A binder to this site on Cryptosporidium prefoldin subunit 4 had to cover nonpolar side chains, presented by helices and neighbouring strands, while accommodating the acidic and polar groups among them. All structures and binding outcomes described here were computed predictions, and none was measured experimentally.

Target sequence: MVDPSNTSDINMNYEDQKQINRFSSLLSRKVELKCELEKFKENLQTHCDALDEIALCMDPEGILIRFGESYYHVPEEEATERIEELKSQVESKIEEISGELSGIQQEMDKLKVDLYLKFGSNINLDE

Starting minibinder, 63 residues: SEEKEELIYILIILASIYASFDSKSNKESRERLEKLMIKILKQLGFSPEFKREFIKEVRAIKQ

Folding the sequences together gives this model.
């Protein structure tokens, strides 16, 4: 990110160093959130696939769940409603993460412009 | 933990649907459900051995 061999030749004050540290912190957070976002997108697809399977189920008696020696009936409508609720929660989390990523990128882009204007080729803020 | 609980709930539902199809002998539907259950087990982080055993148990459920 910042080339250590290059920084000894640059007149950087404390505020410049804070901006570089902020960029590095944002980049680390961005990587973490992108990984998390991919996991939630995978979970969303799983919820969609489960709903498709329930819709293909045509048993009017509902879904019979076995626990050891006991059985329960879960109506198709109840299973669908529960999974749609869970899907909505995953969708909300995806939206939250995507919003945070957008804010992070905007701040990183601003820092890039400001720091490249000050230091030019003496720093590397490539992602 | 909450994401894992949600996936387990879905897994139980799919296993139950799979068992209901045994009375109808629908091979295509059974194969599709097995693939989805295996995908969920992978997302939950279970070993390949556990995934094989889980499917074996689900296949053994009587109609």
């Amino acid at each position: 990110m910042v080339d250590p061999s290059n920084t000894s030749d640059i007149n950087m004050n404390y505020e410049d160093q804070k901006q570089i540290n902020r960029f590095s912190s944002l980049l680390s957070r961005k990587v973490e959130l992108k990984c998390e976002l991919e996991k939630f997108k995978e979970n969303l697809q799983t919820h969609c696939d489960a709903l498709d399977e329930i819709a293909l189920c045509m048993d009017p008696e509902g879904i019979l769940i076995r626990f050891g020696e006991s059985y329960y009936h879960v109506p198709e409508e109840e299973a669908t409603e529960r999974i749609e609720e869970l899907k909505s929660q995953v969708e909300s989390k995806i939206e939250e993460i995507s919003g945070e990523l957008s804010g992070i990128q905007q701040e990183m882009d601003k820092l890039k412009v400001d720091l490249y204007l000050k230091f030019g080729s003496n720093i590397n803020l490539d992602e | 933990s909450e994401e894992k609980e949600e996936l387990i709930y879905i897994l139980i539902i799919l296993a139950s649907i799979y068992a209901s199809f045994d009375s109808k002998s629908n091979k295509e539907s059974r194969e599709r459900l097995e693939k989805l259950m295996i995908k969920i087990l992978k997302q939950l982080g279970f070993s390949p051995e556990f995934k094989r055993e889980f499917i074996k148990e689900v296949r053994a459920i009587k109609q």

The first mutant carried asparagine in place of Leu36, a residue of the binder's second helix that packed against target Asp49. No change in affinity was predicted. Asparagine only grazed target Asp49 and Glu53, suggesting that leucine's packing contributed little. The starting design remained the current lead.

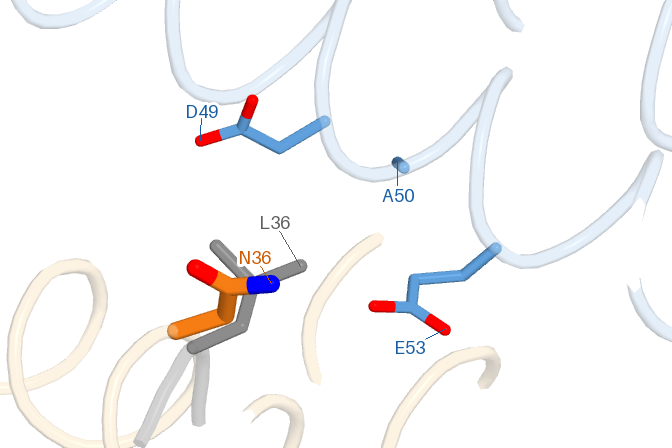
Asparagine in place of Leu36 near target Asp49, Ala50 and Glu53, with the old side chain gray, the new one orange and target residues blue. Only one of the repeated predictions is pictured each time, with dashes for its possible hydrogen bonds; some don't hold up in repeat predictions, and the text doesn't count them.

Arginine was introduced in place of Lys39, which formed a salt bridge from the second helix to target Asp49. Predicted binding was better than that of the current lead. Arginine kept the bridge and added a hydrogen bond to target Thr46, probably because its broad guanidinium group could reach both. This mutant became the current lead.

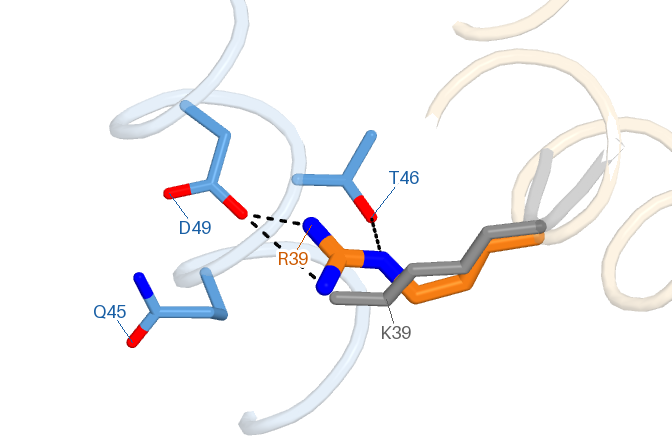
Arginine in place of Lys39, with target Gln45, Thr46 and Asp49.

Glycine was put in place of Ser16, which lay in the first helix, hydrogen-bonded to the backbone of target Leu64 and packed against target Ile65. The mutation greatly tightened predicted binding and was carried forward. Glycine only brushed target Ile63, and binder Ile17 lost contact with that residue, but binder Tyr9, Ile17 and Phe21 gained packing on target Ile83, Met58 and Cys57, respectively. Removing the side chain apparently let the helix settle more favorably.

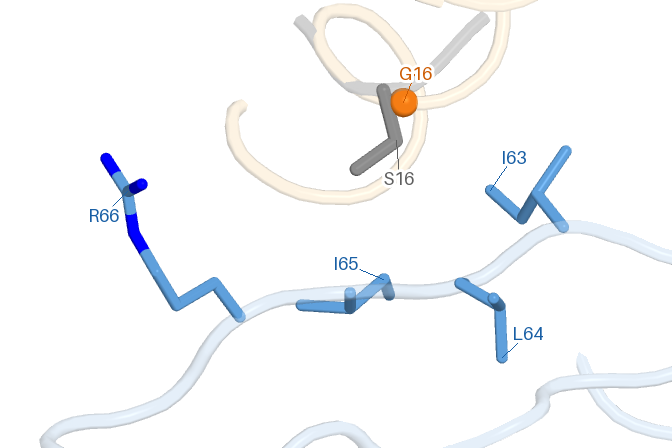
Glycine in place of Ser16, with target Ile63, Leu64, Ile65 and Arg66.

Leucine in place of Phe21, a loop residue resting on target Cys57, gave no change in computed affinity. Leucine made the same contact, so an aromatic ring seemed unnecessary. Phenylalanine was retained.

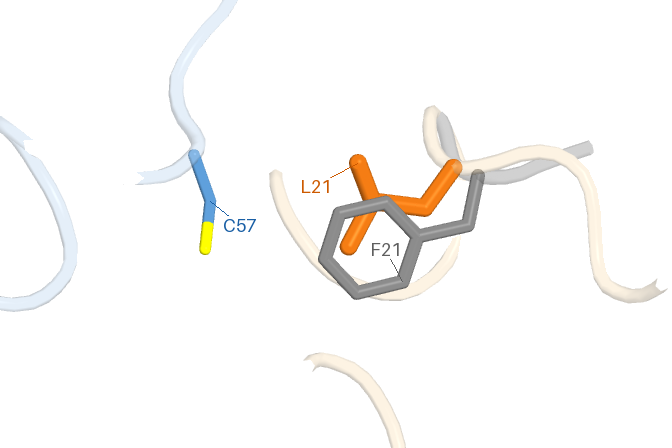
Leucine in place of Phe21, with target Cys57.

With leucine in place of Ile12, which packed from the first helix against target Ile65, modelled binding was on par with that of the current lead. Leucine only skimmed target Ile65, Arg66 and Phe67, implying tolerance of looser packing here. Isoleucine stayed.

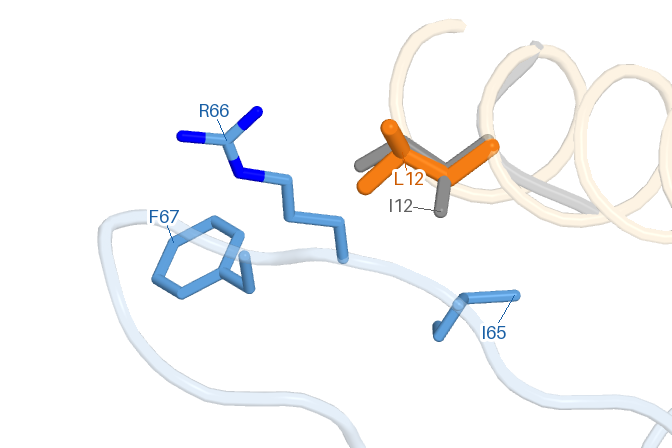
Leucine in place of Ile12, with target Ile65, Arg66 and Phe67.

Alanine was placed early in the first helix, in place of Glu6, which lay against target Leu86. The mutation tightened predicted binding and joined the current lead. Alanine kept that contact, so the benefit plausibly came from removing a carboxylate from beside a nonpolar side chain.

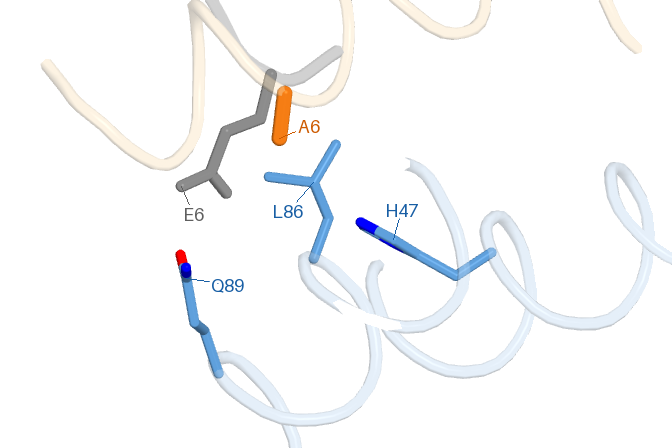
Alanine in place of Glu6, with target His47, Leu86 and Gln89.

Alanine in place of Gly16, which lightly touched target Ile63, brought a predicted loss in affinity and was not kept. The methyl group packed on target Ile65, but binder Ile13, Ile17 and Phe21 lost their respective contacts with target Ala79, Met58 and Cys57. As with serine, even a small side chain appeared to hinder seating of the helix.

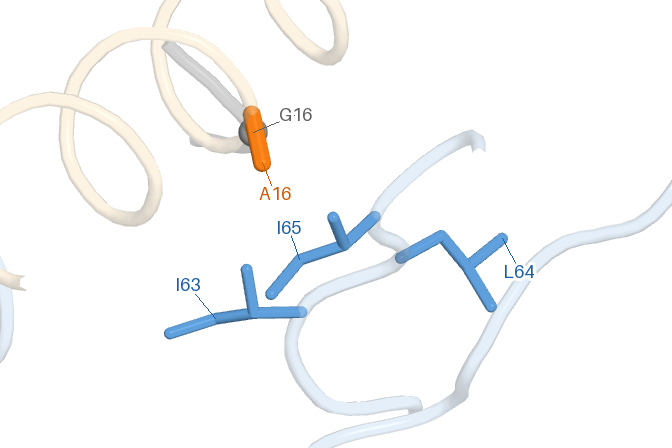
Alanine in place of Gly16, with target Ile63, Leu64 and Ile65.

Phenylalanine was tried in place of Ile13, which nestled from the first helix among target Ile54, Val74 and Ala79. Computed binding was far worse than that of the current lead, which stood. The ring kept those partners and reached target Ile63 and Ile65, while binder Ile17 lost target Met58. Despite its wider reach, it was probably too bulky for the pocket.

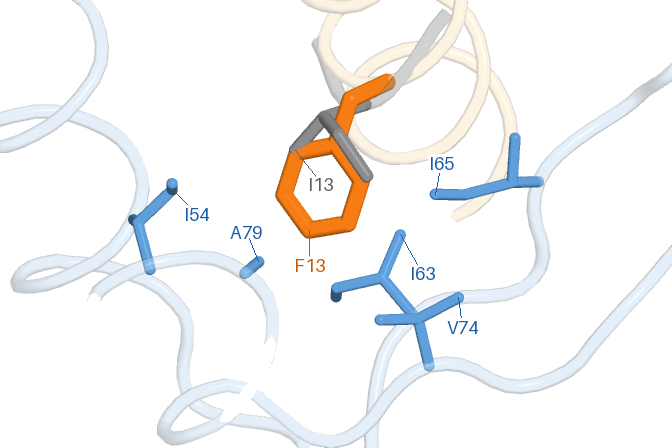
Phenylalanine in place of Ile13, with target Ile54, Ile63, Ile65, Val74 and Ala79.

Aspartate was introduced in place of Leu14, a first-helix residue in slight contact with target Ala50 and Glu53. The mutation severely loosened predicted binding and was discarded. Aspartate barely reached target Ala50, and the binder's packing on target Ala79, Met58 and Cys57 was lost. A poorly solvated negative charge near target Glu53 was a likely cause.

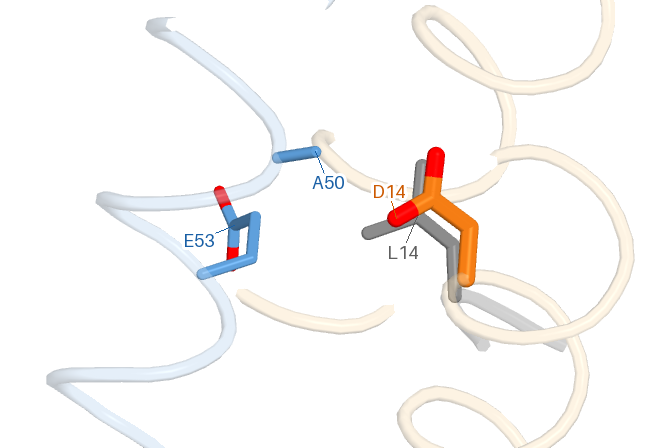
Aspartate in place of Leu14, with target Ala50 and Glu53.

Glycine in place of Ala6, which packed on target Leu86, left expected affinity unchanged. Glycine scarcely touched that leucine, supporting the idea that losing glutamate had mattered more than alanine's own packing. Alanine was retained.

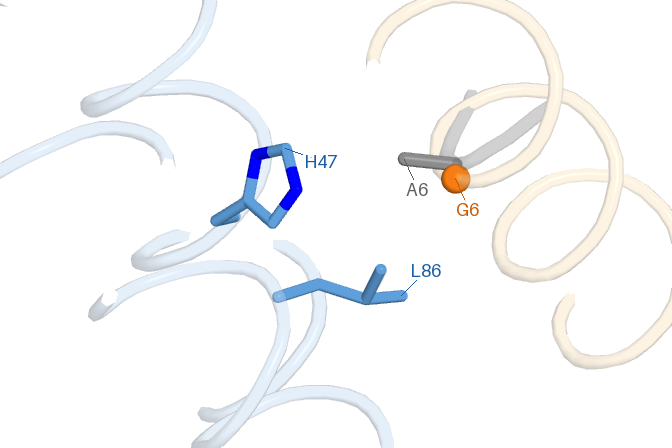
Glycine in place of Ala6, with target His47 and Leu86.

With serine in place of Ile10, which packed from the first helix on target His47 and Ile83, predicted binding fell far below that of the current lead. Serine made only glancing contact with target Ala50 and Ile83, presumably leaving a hydrophobic space unfilled. The mutant was set aside.

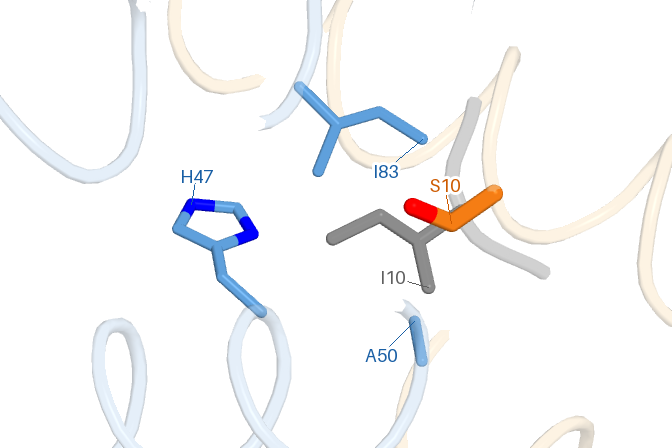
Serine in place of Ile10, with target His47, Ala50 and Ile83.

Tyrosine in place of Arg39, the binder's polar link to target Thr46 and Asp49, loosened modelled binding and was not adopted. The ring only brushed target Glu42 and Thr46. Loss of both the salt bridge and the hydrogen bond probably accounted for the decline.

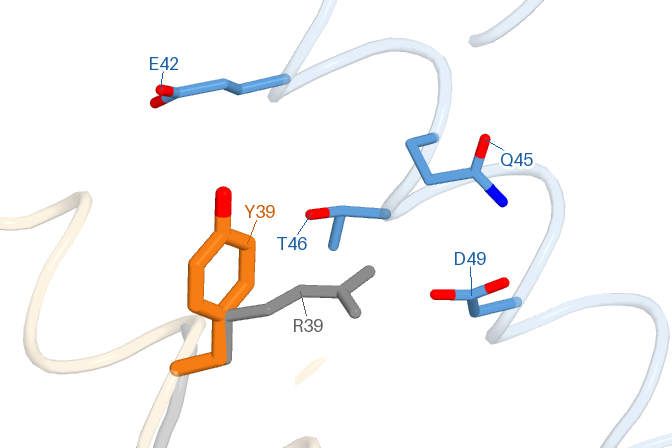
Tyrosine in place of Arg39, with target Glu42, Gln45, Thr46 and Asp49.

Phenylalanine in place of Tyr9, which lay in the first helix against target Arg82 and Ile83, gave a predicted loss in affinity, and tyrosine stayed. The ring kept both contacts, although the binder's distant packing on target Met58 and Cys57 disappeared. The local contacts did not explain why the hydroxyl mattered.

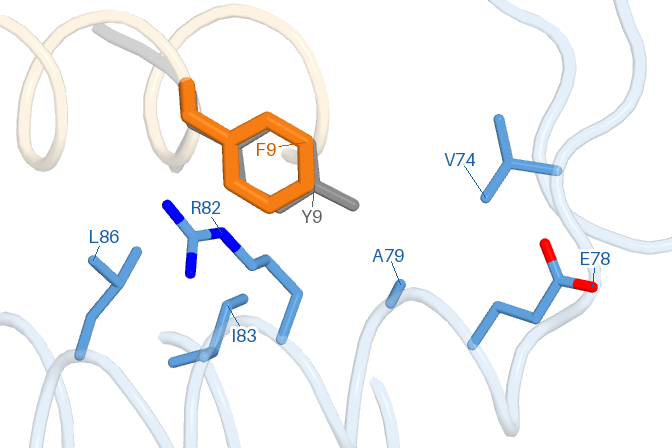
Phenylalanine in place of Tyr9, with target Val74, Glu78, Ala79, Arg82, Ile83 and Leu86.

Isoleucine was put in place of Leu7, which grazed target Asn43, Thr46 and His47 from the first helix. Computed binding was much worse than that of the current lead, which was kept. Isoleucine grazed only target His47, and binder Glu3 and Tyr9 lost their respective packing on target Phe40 and Ile83. Branching close to the backbone may have shifted this end of the helix.

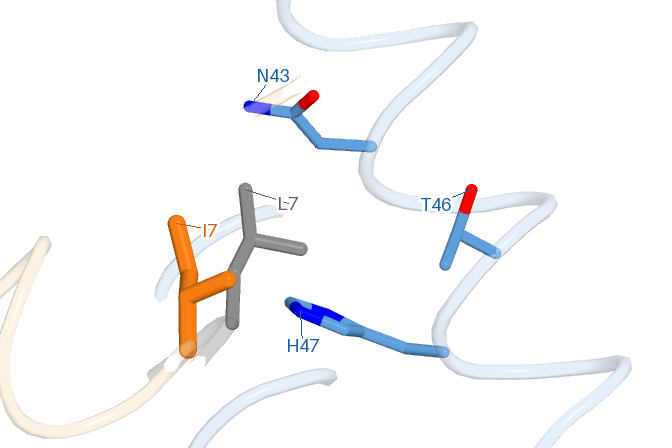
Isoleucine in place of Leu7, with target Asn43, Thr46 and His47.

Valine in place of Ile17, a first-helix residue packed on target Ile54, Cys57, Met58 and Ile63, preserved predicted binding. Valine retained only target Cys57 and Met58, suggesting that the longer reach was dispensable. The current lead was unchanged.

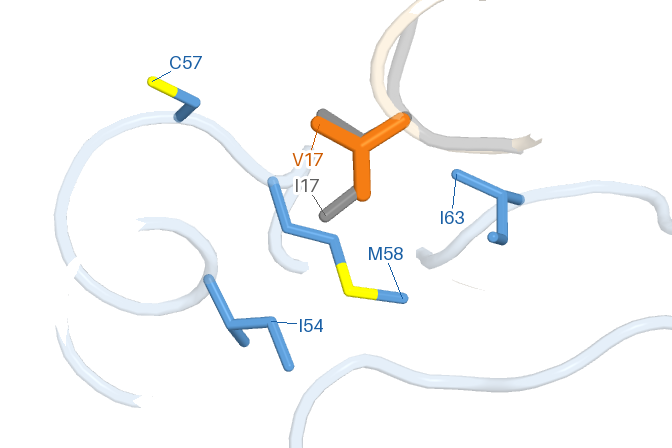
Valine in place of Ile17, with target Ile54, Cys57, Met58 and Ile63.

Isoleucine in place of Leu36, which rested on target Asp49, produced no change in modelled affinity. It packed on target Asp49 and Glu53 but, like asparagine, pointed to a permissive position over this acidic surface. Leucine was retained.

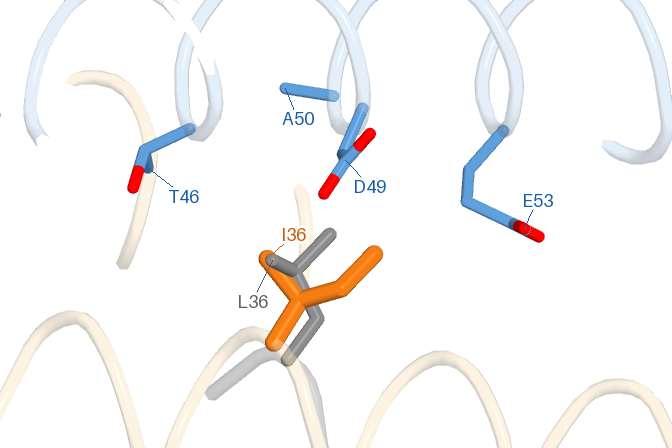
Isoleucine in place of Leu36, with target Thr46, Asp49, Ala50 and Glu53.

Lysine was introduced in place of Gln43, which hydrogen-bonded from the second helix to target Thr46 and the backbone of target Glu42. Predicted binding was far worse than that of the current lead, and the mutation was dropped. Lysine packed on target Glu42 and formed a salt bridge with it, but this apparently could not replace the amide's hydrogen bonds.

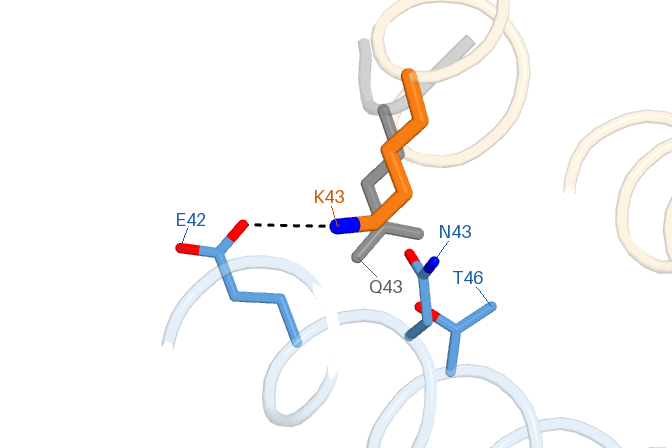
Lysine in place of Gln43, with target Glu42, Asn43 and Thr46.

The best design overall combined arginine in place of Lys39, glycine in place of Ser16 and alanine in place of Glu6. It was predicted to bind far better than the starting design, with a confidently modelled interface.

Final sequence: SEEKEALIYILIILAGIYASFDSKSNKESRERLEKLMIRILKQLGFSPEFKREFIKEVRAIKQ

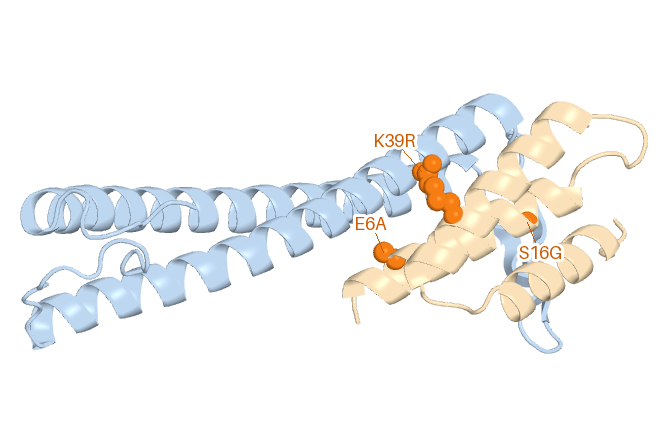
The final complex, with the target pale blue, the binder pale orange and side chains that differ from the start as orange spheres.

The predictions favored a closely fitted first helix, with binder Ile10 against target His47 and Ile83, binder Ile13 among target Ile54, Val74 and Ala79, and binder Tyr9 against target Arg82 and Ile83. They also favored leucine at binder positions 7 and 14, glycine at 16 beside the target strand, and a small uncharged residue at 6. On the second helix, they favored binder Arg39 for target Thr46 and Asp49, and the amide of binder Gln43 for target Thr46 and the Glu42 backbone. Binder positions 12, 17, 21 and 36 tolerated the replacements tried. The predictions disfavored acids at binder positions 6 and 14, isoleucine at 7, phenylalanine at 9 or 13, a small polar residue at 10, even a small side chain at 16, and giving up the polar bonds at 39 or 43.